Interviewer: The target is an antibiotic biosynthesis monooxygenase from Gammaproteobacteria. The site mixes a helix rich in charged side chains with a strand and loops, so how does a nanobody cover it without stranding polar groups away from water?

Designer: It needs to fit the shape and offer partners to the groups it buries. All structures and binding outcomes here come from prediction, not laboratory measurement.

Interviewer: The target sequence is: MSQILKNLPVGSYAVIFPSISSGVDEEGHEKMLAELYGRVQEIEGFLGLESAPGSPFKLAVAYFDSLESINTWRQNSKHIAAKEKARSTWLEDWQIRICRIEDIYGK

The starting nanobody is: QVQLQESGGGLEQPGGSLRLSCATSGVKVRIYFMGWYRQAPGKQRELVATFWESGIIVYADFVEGRFTISRDNAKNTVYLQMNGLRPEDTAVYYCHANLSVGDTEFLVNYWGQGTQVTVSS

Numbering runs sequentially along each chain, with no antibody scheme. Where does the binder sit?

Designer: Mainly along the helix. Its F33 and W52 rest against target Y37, while its own Y37, R45 and L47 meet target G38, Q41 and E42.

Interviewer: The first variant combines F33T in CDR1 with V58K in CDR2, where the valine touches target E35. Is it at least as good as the start?

Designer: No, it is predicted to fall short, with no reliable placement on the target. Threonine gives up an aromatic contact and lysine adds length and charge, but either could be responsible.

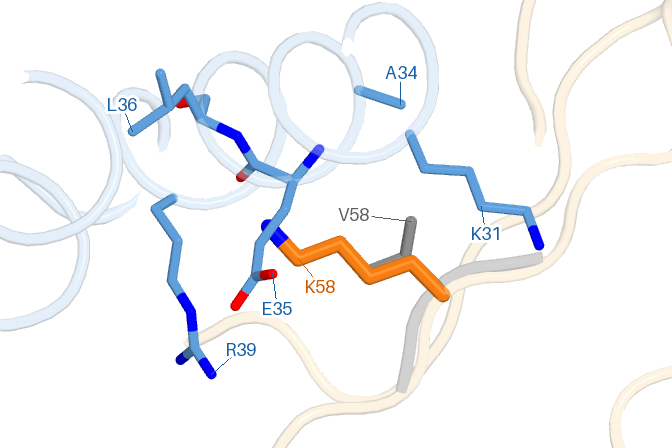
V58K on the earlier pose near target A34 and E35, with the old side chain gray, the new one orange and target residues blue. These views use one predicted model apiece and draw its polar contacts as dashes; some don't hold up in repeat predictions, and the text doesn't count them.

Interviewer: In CDR2, W52 lies against target A34 and Y37. How does W52I rank?

Designer: Below the start in predicted binding, and its position is uncertain. The broad ring may matter while the binder relies mainly on the helix.

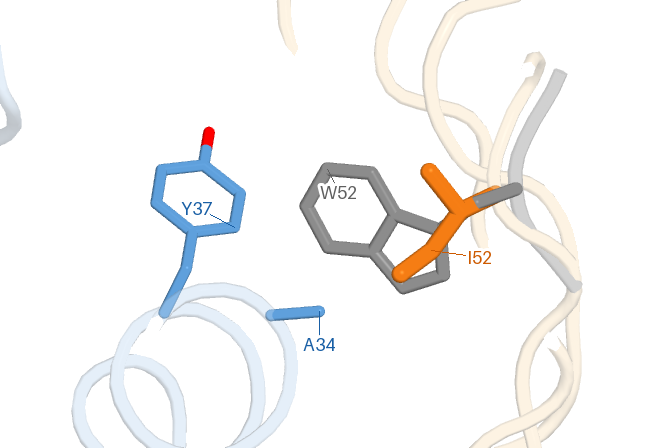
W52I on the earlier pose, beside target A34 and Y37.

Interviewer: N109 in CDR3 grazes target Y37. Does N109L weaken the binder?

Designer: Yes, it is predicted to be weaker, and no clear pose emerges. Leucine's side chain cannot hydrogen-bond, which may suit this spot poorly.

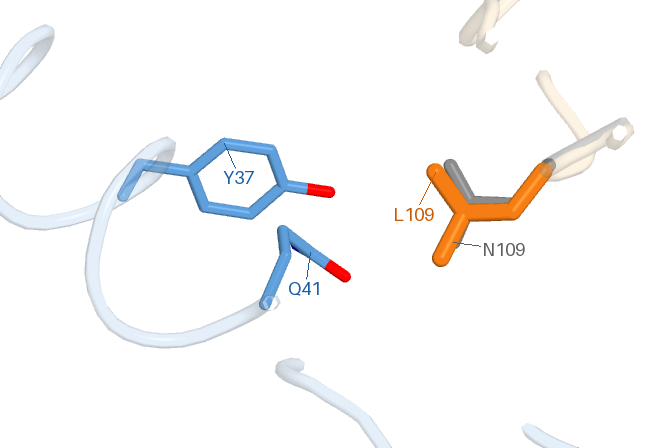
N109L on the earlier pose, near target Y37 and Q41.

Interviewer: I56 in CDR2 leans on target E30 and K31. Would I56Y hold more firmly?

Designer: No, less firmly in the prediction, without a settled pose. The ring may be too bulky there.

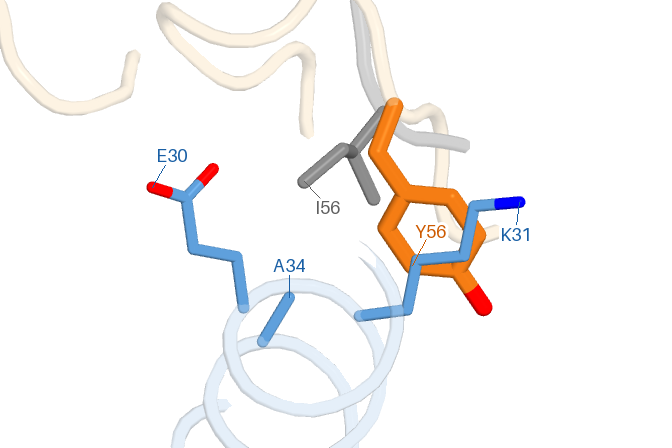
I56Y with target E30, K31 and A34.

Interviewer: Back at N109 and its light touch on target Y37, does N109D clear the bar?

Designer: Yes, it is predicted to surpass the start and becomes the running best. Aspartate hydrogen-bonds to target Y37. Given the leucine result, a hydrogen-bond acceptor seems to suit this position.

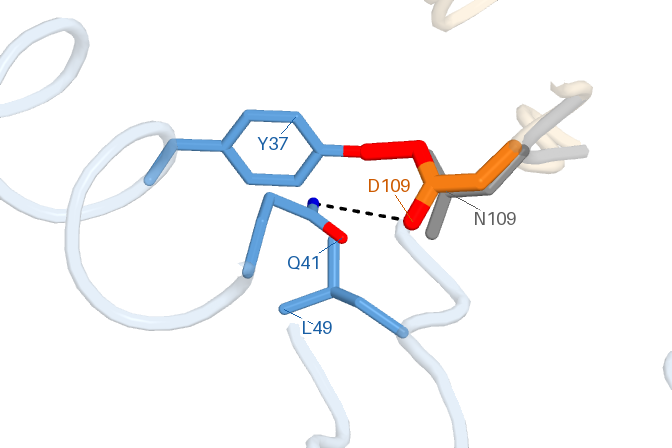
N109D with target Y37, Q41 and L49.

Interviewer: Y110 in CDR3 has no consistent target contact. Where does Y110S rank?

Designer: Far below the running best in predicted binding, with no dependable pose. Contacts don't explain it, though the ring might support the loop.

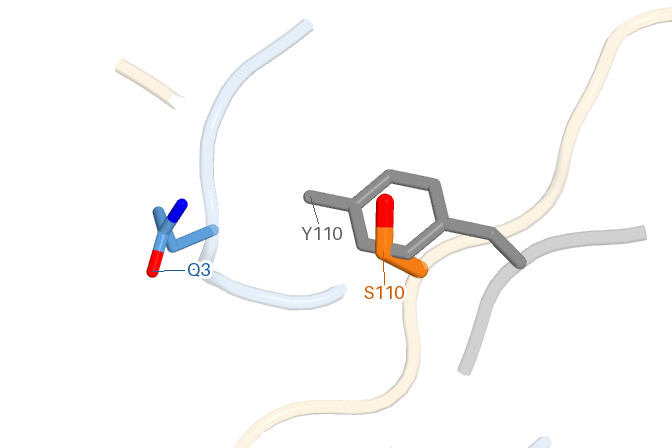
Y110S near target Q3.

Interviewer: V108 in CDR3 brushes target Q3. Is V108Y weaker?

Designer: No, predicted binding is about the same. Tyrosine also just brushes that glutamine, so the extra bulk apparently adds little. Valine stays.

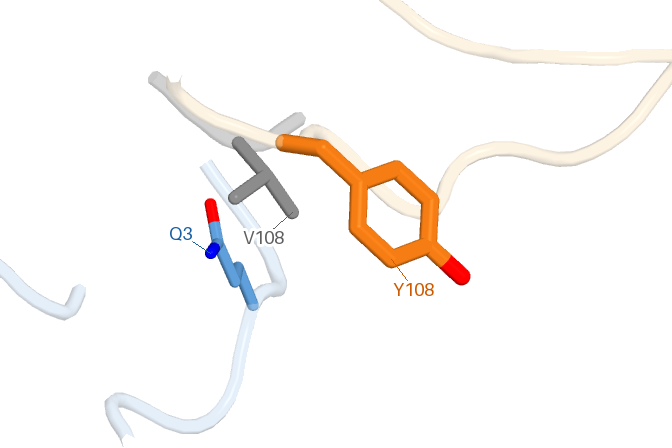
V108Y beside target Q3.

Interviewer: In CDR2, S54 skims target E30, and V58 now touches target A34. Would S54D with V58L grip more firmly?

Designer: No, far less firmly by prediction, and the placement is unresolved. Aspartate near a glutamate could be repelled, but this pair cannot separate the two effects.

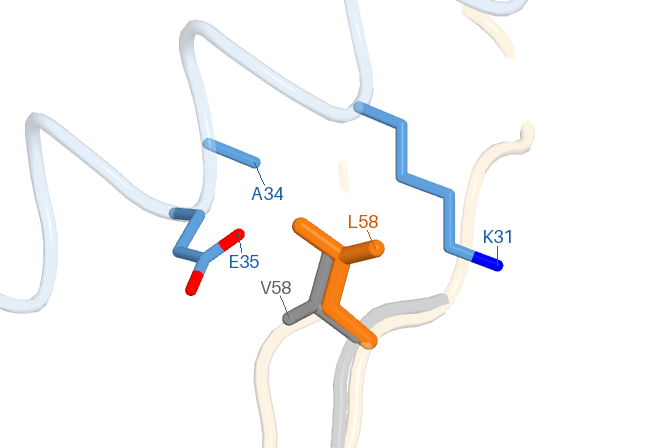
V58L on the earlier pose, near target K31, A34 and E35.

Interviewer: Y32 in CDR1 has no steady partner, and V101 in CDR3 grazes target M1. Does Y32D with V101L match the running best?

Designer: No, it is predicted to fall far short, with no trustworthy pose. Such sparse contacts explain little, and neither change can be singled out.

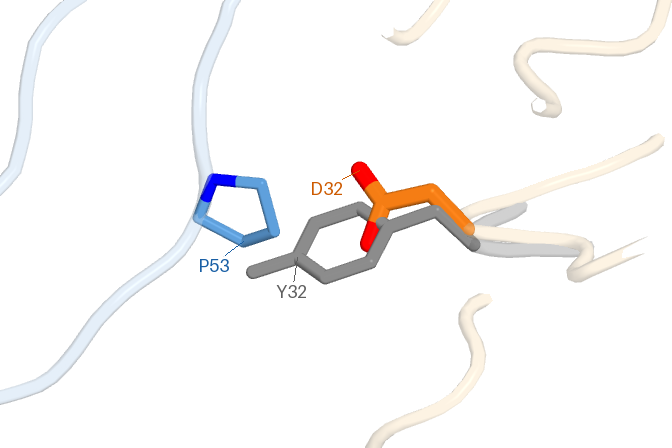
Y32D on the earlier pose, near target P53.

Interviewer: How does S54D rank alone, replacing the serine beside target E30?

Designer: Far below the running best in predicted binding, again without a clear pose. This change needs no help from V58L to do harm, plausibly because it brings negative charges together.

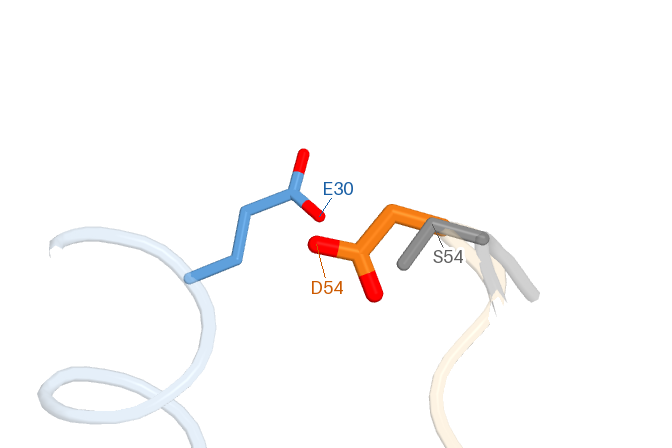
S54D on the earlier pose, beside target E30.

Interviewer: N98 in CDR3 rests against target Y37. Does N98H weaken binding?

Designer: No, it is predicted to be far stronger and becomes the running best. Histidine lies against target L49 and E50 and hydrogen-bonds to target S51, so its polar ring seems to anchor CDR3 on the strand. Binder Y32 now reaches target Y37 and binder Q44 bonds to target E44, while D109 loses its bond to target Y37.

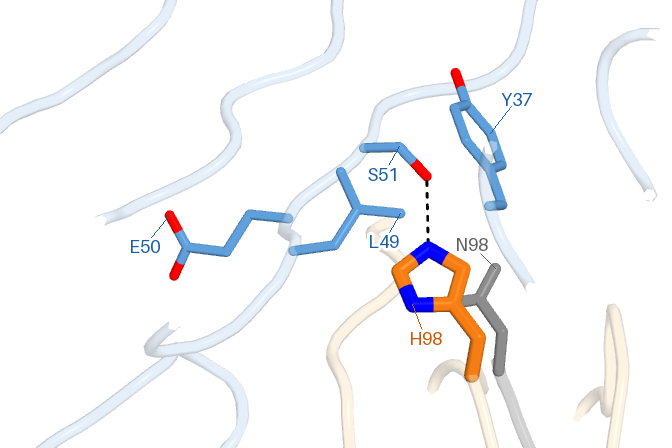
N98H with target Y37, L49, E50 and S51.

Interviewer: L107 in CDR3 pairs backbones with target S51 and touches target P53. Would L107I hold tighter?

Designer: No, the predicted hold is far weaker. Both contacts survive, but binder Y32, Q44 and H96 lose interactions. Isoleucine branches next to the backbone, which may shift how the loop sits.

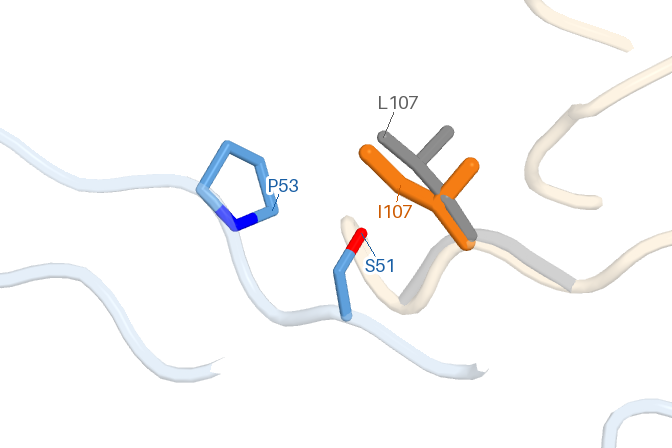
L107I with target S51 and P53.

Interviewer: H96 in CDR3 lies against target Q41 and hydrogen-bonds to it. Does H96N meet the standard?

Designer: No, it falls short in the prediction. Asparagine scarcely reaches that glutamine, and binder F33 loses contact with target Y37. The shorter side chain probably cannot span the gap.

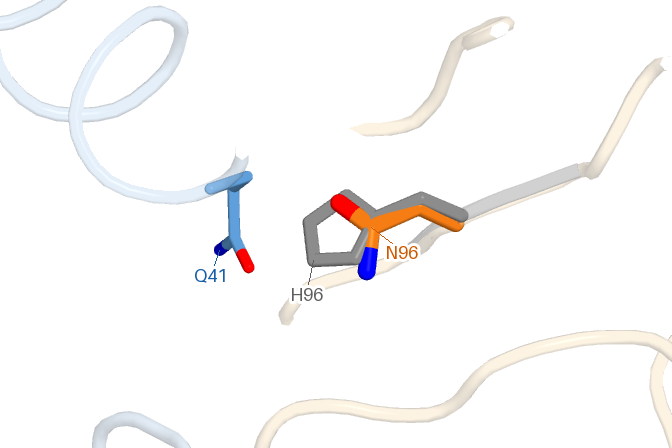
H96N beside target Q41.

Interviewer: V58 now only skims target A34 and E35. D109 bonds to target Q41 and the backbone of target L49, and touches target G48. Where does V58P with D109S rank?

Designer: Far below the running best in predicted binding, with no settled pose. Serine may not sustain aspartate's bonds, and proline could distort the binder's backbone. Either might account for it.

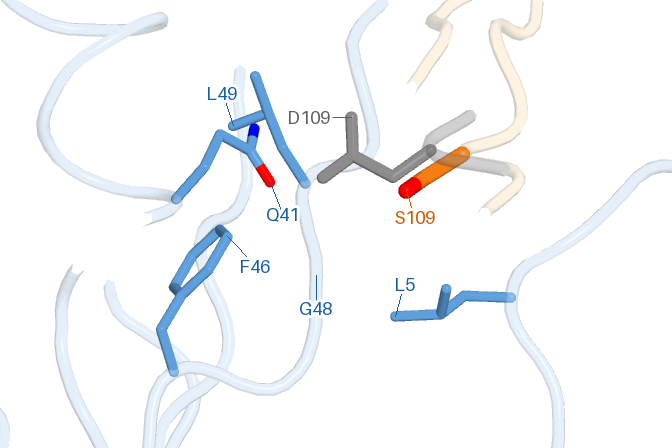
D109S on the earlier pose, near target Q41, G48 and L49.

Interviewer: In CDR3, F106 contacts target I4 and E50, and L107 still meets target S51 and P53. Is F106L with L107M weaker?

Designer: No, it is predicted to be stronger, and both changes enter the running best. Leucine keeps the contact with target E50, methionine keeps its predecessor's contacts, and binder Y32 gains target P53, though a few contacts elsewhere go. More flexible side chains may settle better, but neither earns the credit alone.

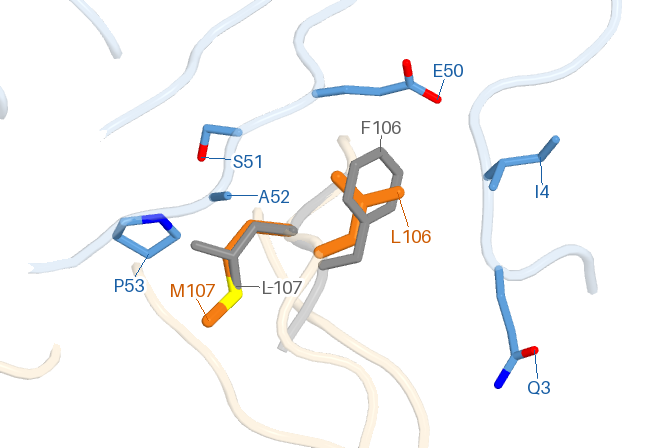
F106L and L107M with target I4, E50, S51 and P53.

Interviewer: W52 still covers target A34 and Y37. Would W52V hold more firmly?

Designer: No, about as firmly in the prediction, so tryptophan stays. Valine only grazes target E30 and A34, while binder S54 and V58 gain helix contacts. W52I belonged to an earlier design; with CDR3 on the strand, the ring may matter less.

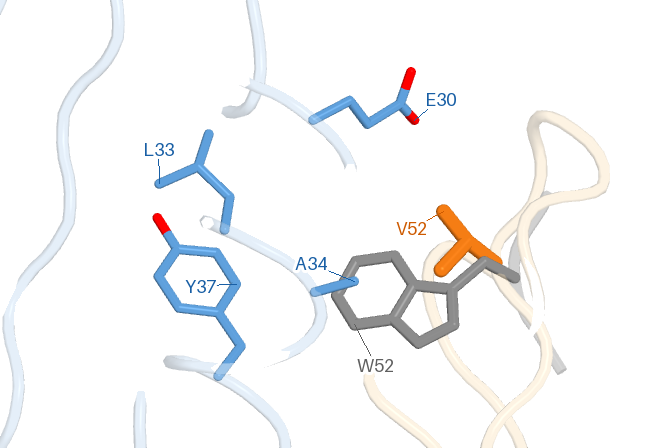
W52V with target E30, A34 and Y37.

Interviewer: H98 touches target L49 and E50 and bonds to target S51, while T104 in CDR3 brushes target Q3. Does H98F with T104D clear the bar?

Designer: No, it is predicted to fall far short. Aspartate bonds to target S2, but phenylalanine, now against target Y37 and L49, cannot bond to target S51. Binder D109 also loses its backbone pairing with target L49. A loosened hold on the strand is plausible, though neither change is isolated.

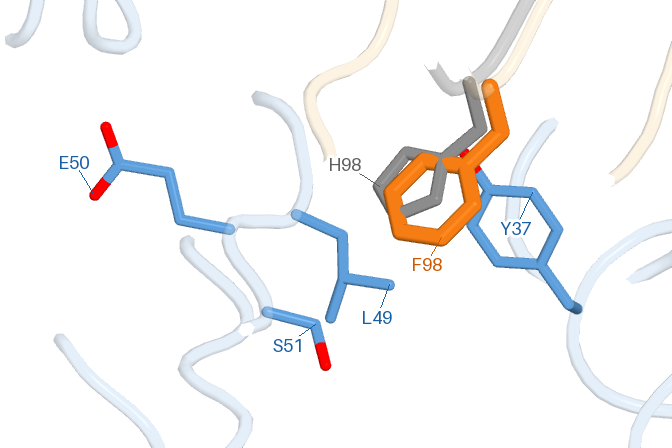
H98F with target Y37, L49, E50 and S51.

Interviewer: M107 pairs backbones with target S51 and lies against target P53. How does M107V rank?

Designer: Far below the running best in predicted binding. Valine keeps both contacts, yet binder Y32, H98 and D109 each lose an interaction. As with isoleucine, branching beside the backbone seems to disturb the wider fit.

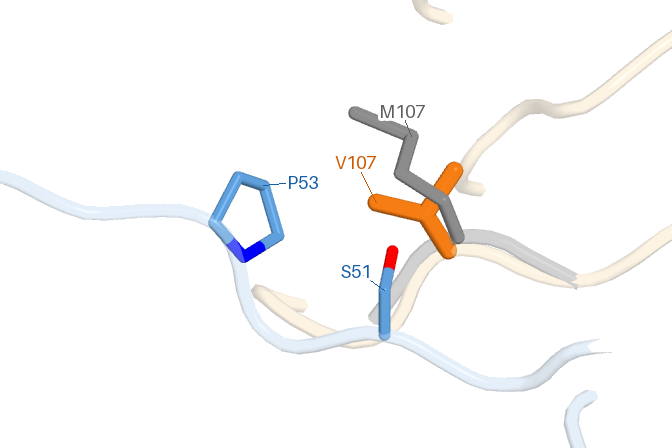
M107V with target S51 and P53.

Interviewer: Which design comes out best overall?

Designer: The one carrying N98H, F106L, L107M and N109D. It is predicted to bind far better than the start, with a confidently modelled interface.

Its sequence is: QVQLQESGGGLEQPGGSLRLSCATSGVKVRIYFMGWYRQAPGKQRELVATFWESGIIVYADFVEGRFTISRDNAKNTVYLQMNGLRPEDTAVYYCHAHLSVGDTELMVDYWGQGTQVTVSS

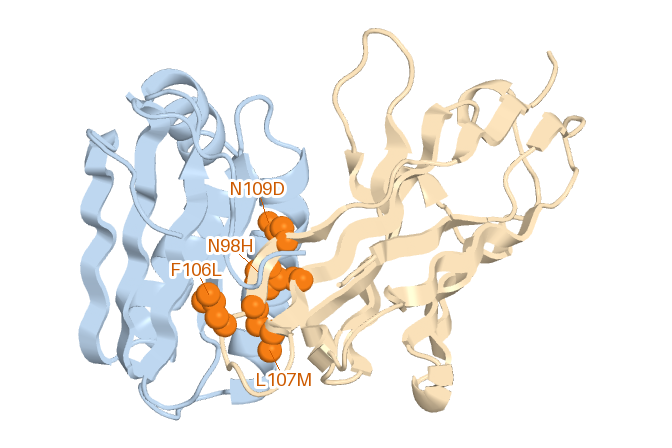
The final complex, with the target pale blue, the binder pale orange and side chains that differ from the start as orange spheres.

Interviewer: So what does this target want from a binder?

Designer: The predictions favor gripping the helix and strand together. On the helix, binder Y32, F33 and W52 surround target Y37, although valine is tolerated at 52 in the final design. Compact I56 meets target E30 and K31, and the binder's framework covers target G38, Q41 and E42.

In CDR3, they favor histidine at 96 to reach target Q41, histidine at 98 to bond to target S51, and aspartate at 109 to bridge target Q41 and L49. Position 107 pairs backbones with the strand and suits leucine or methionine, the latter alongside leucine at 106.

They disfavor isoleucine or valine at 107, leucine at 109, tyrosine at 56 and aspartate at 54 near target E30. They also favor keeping binder Y110, which seems to matter even before it shows a steady contact.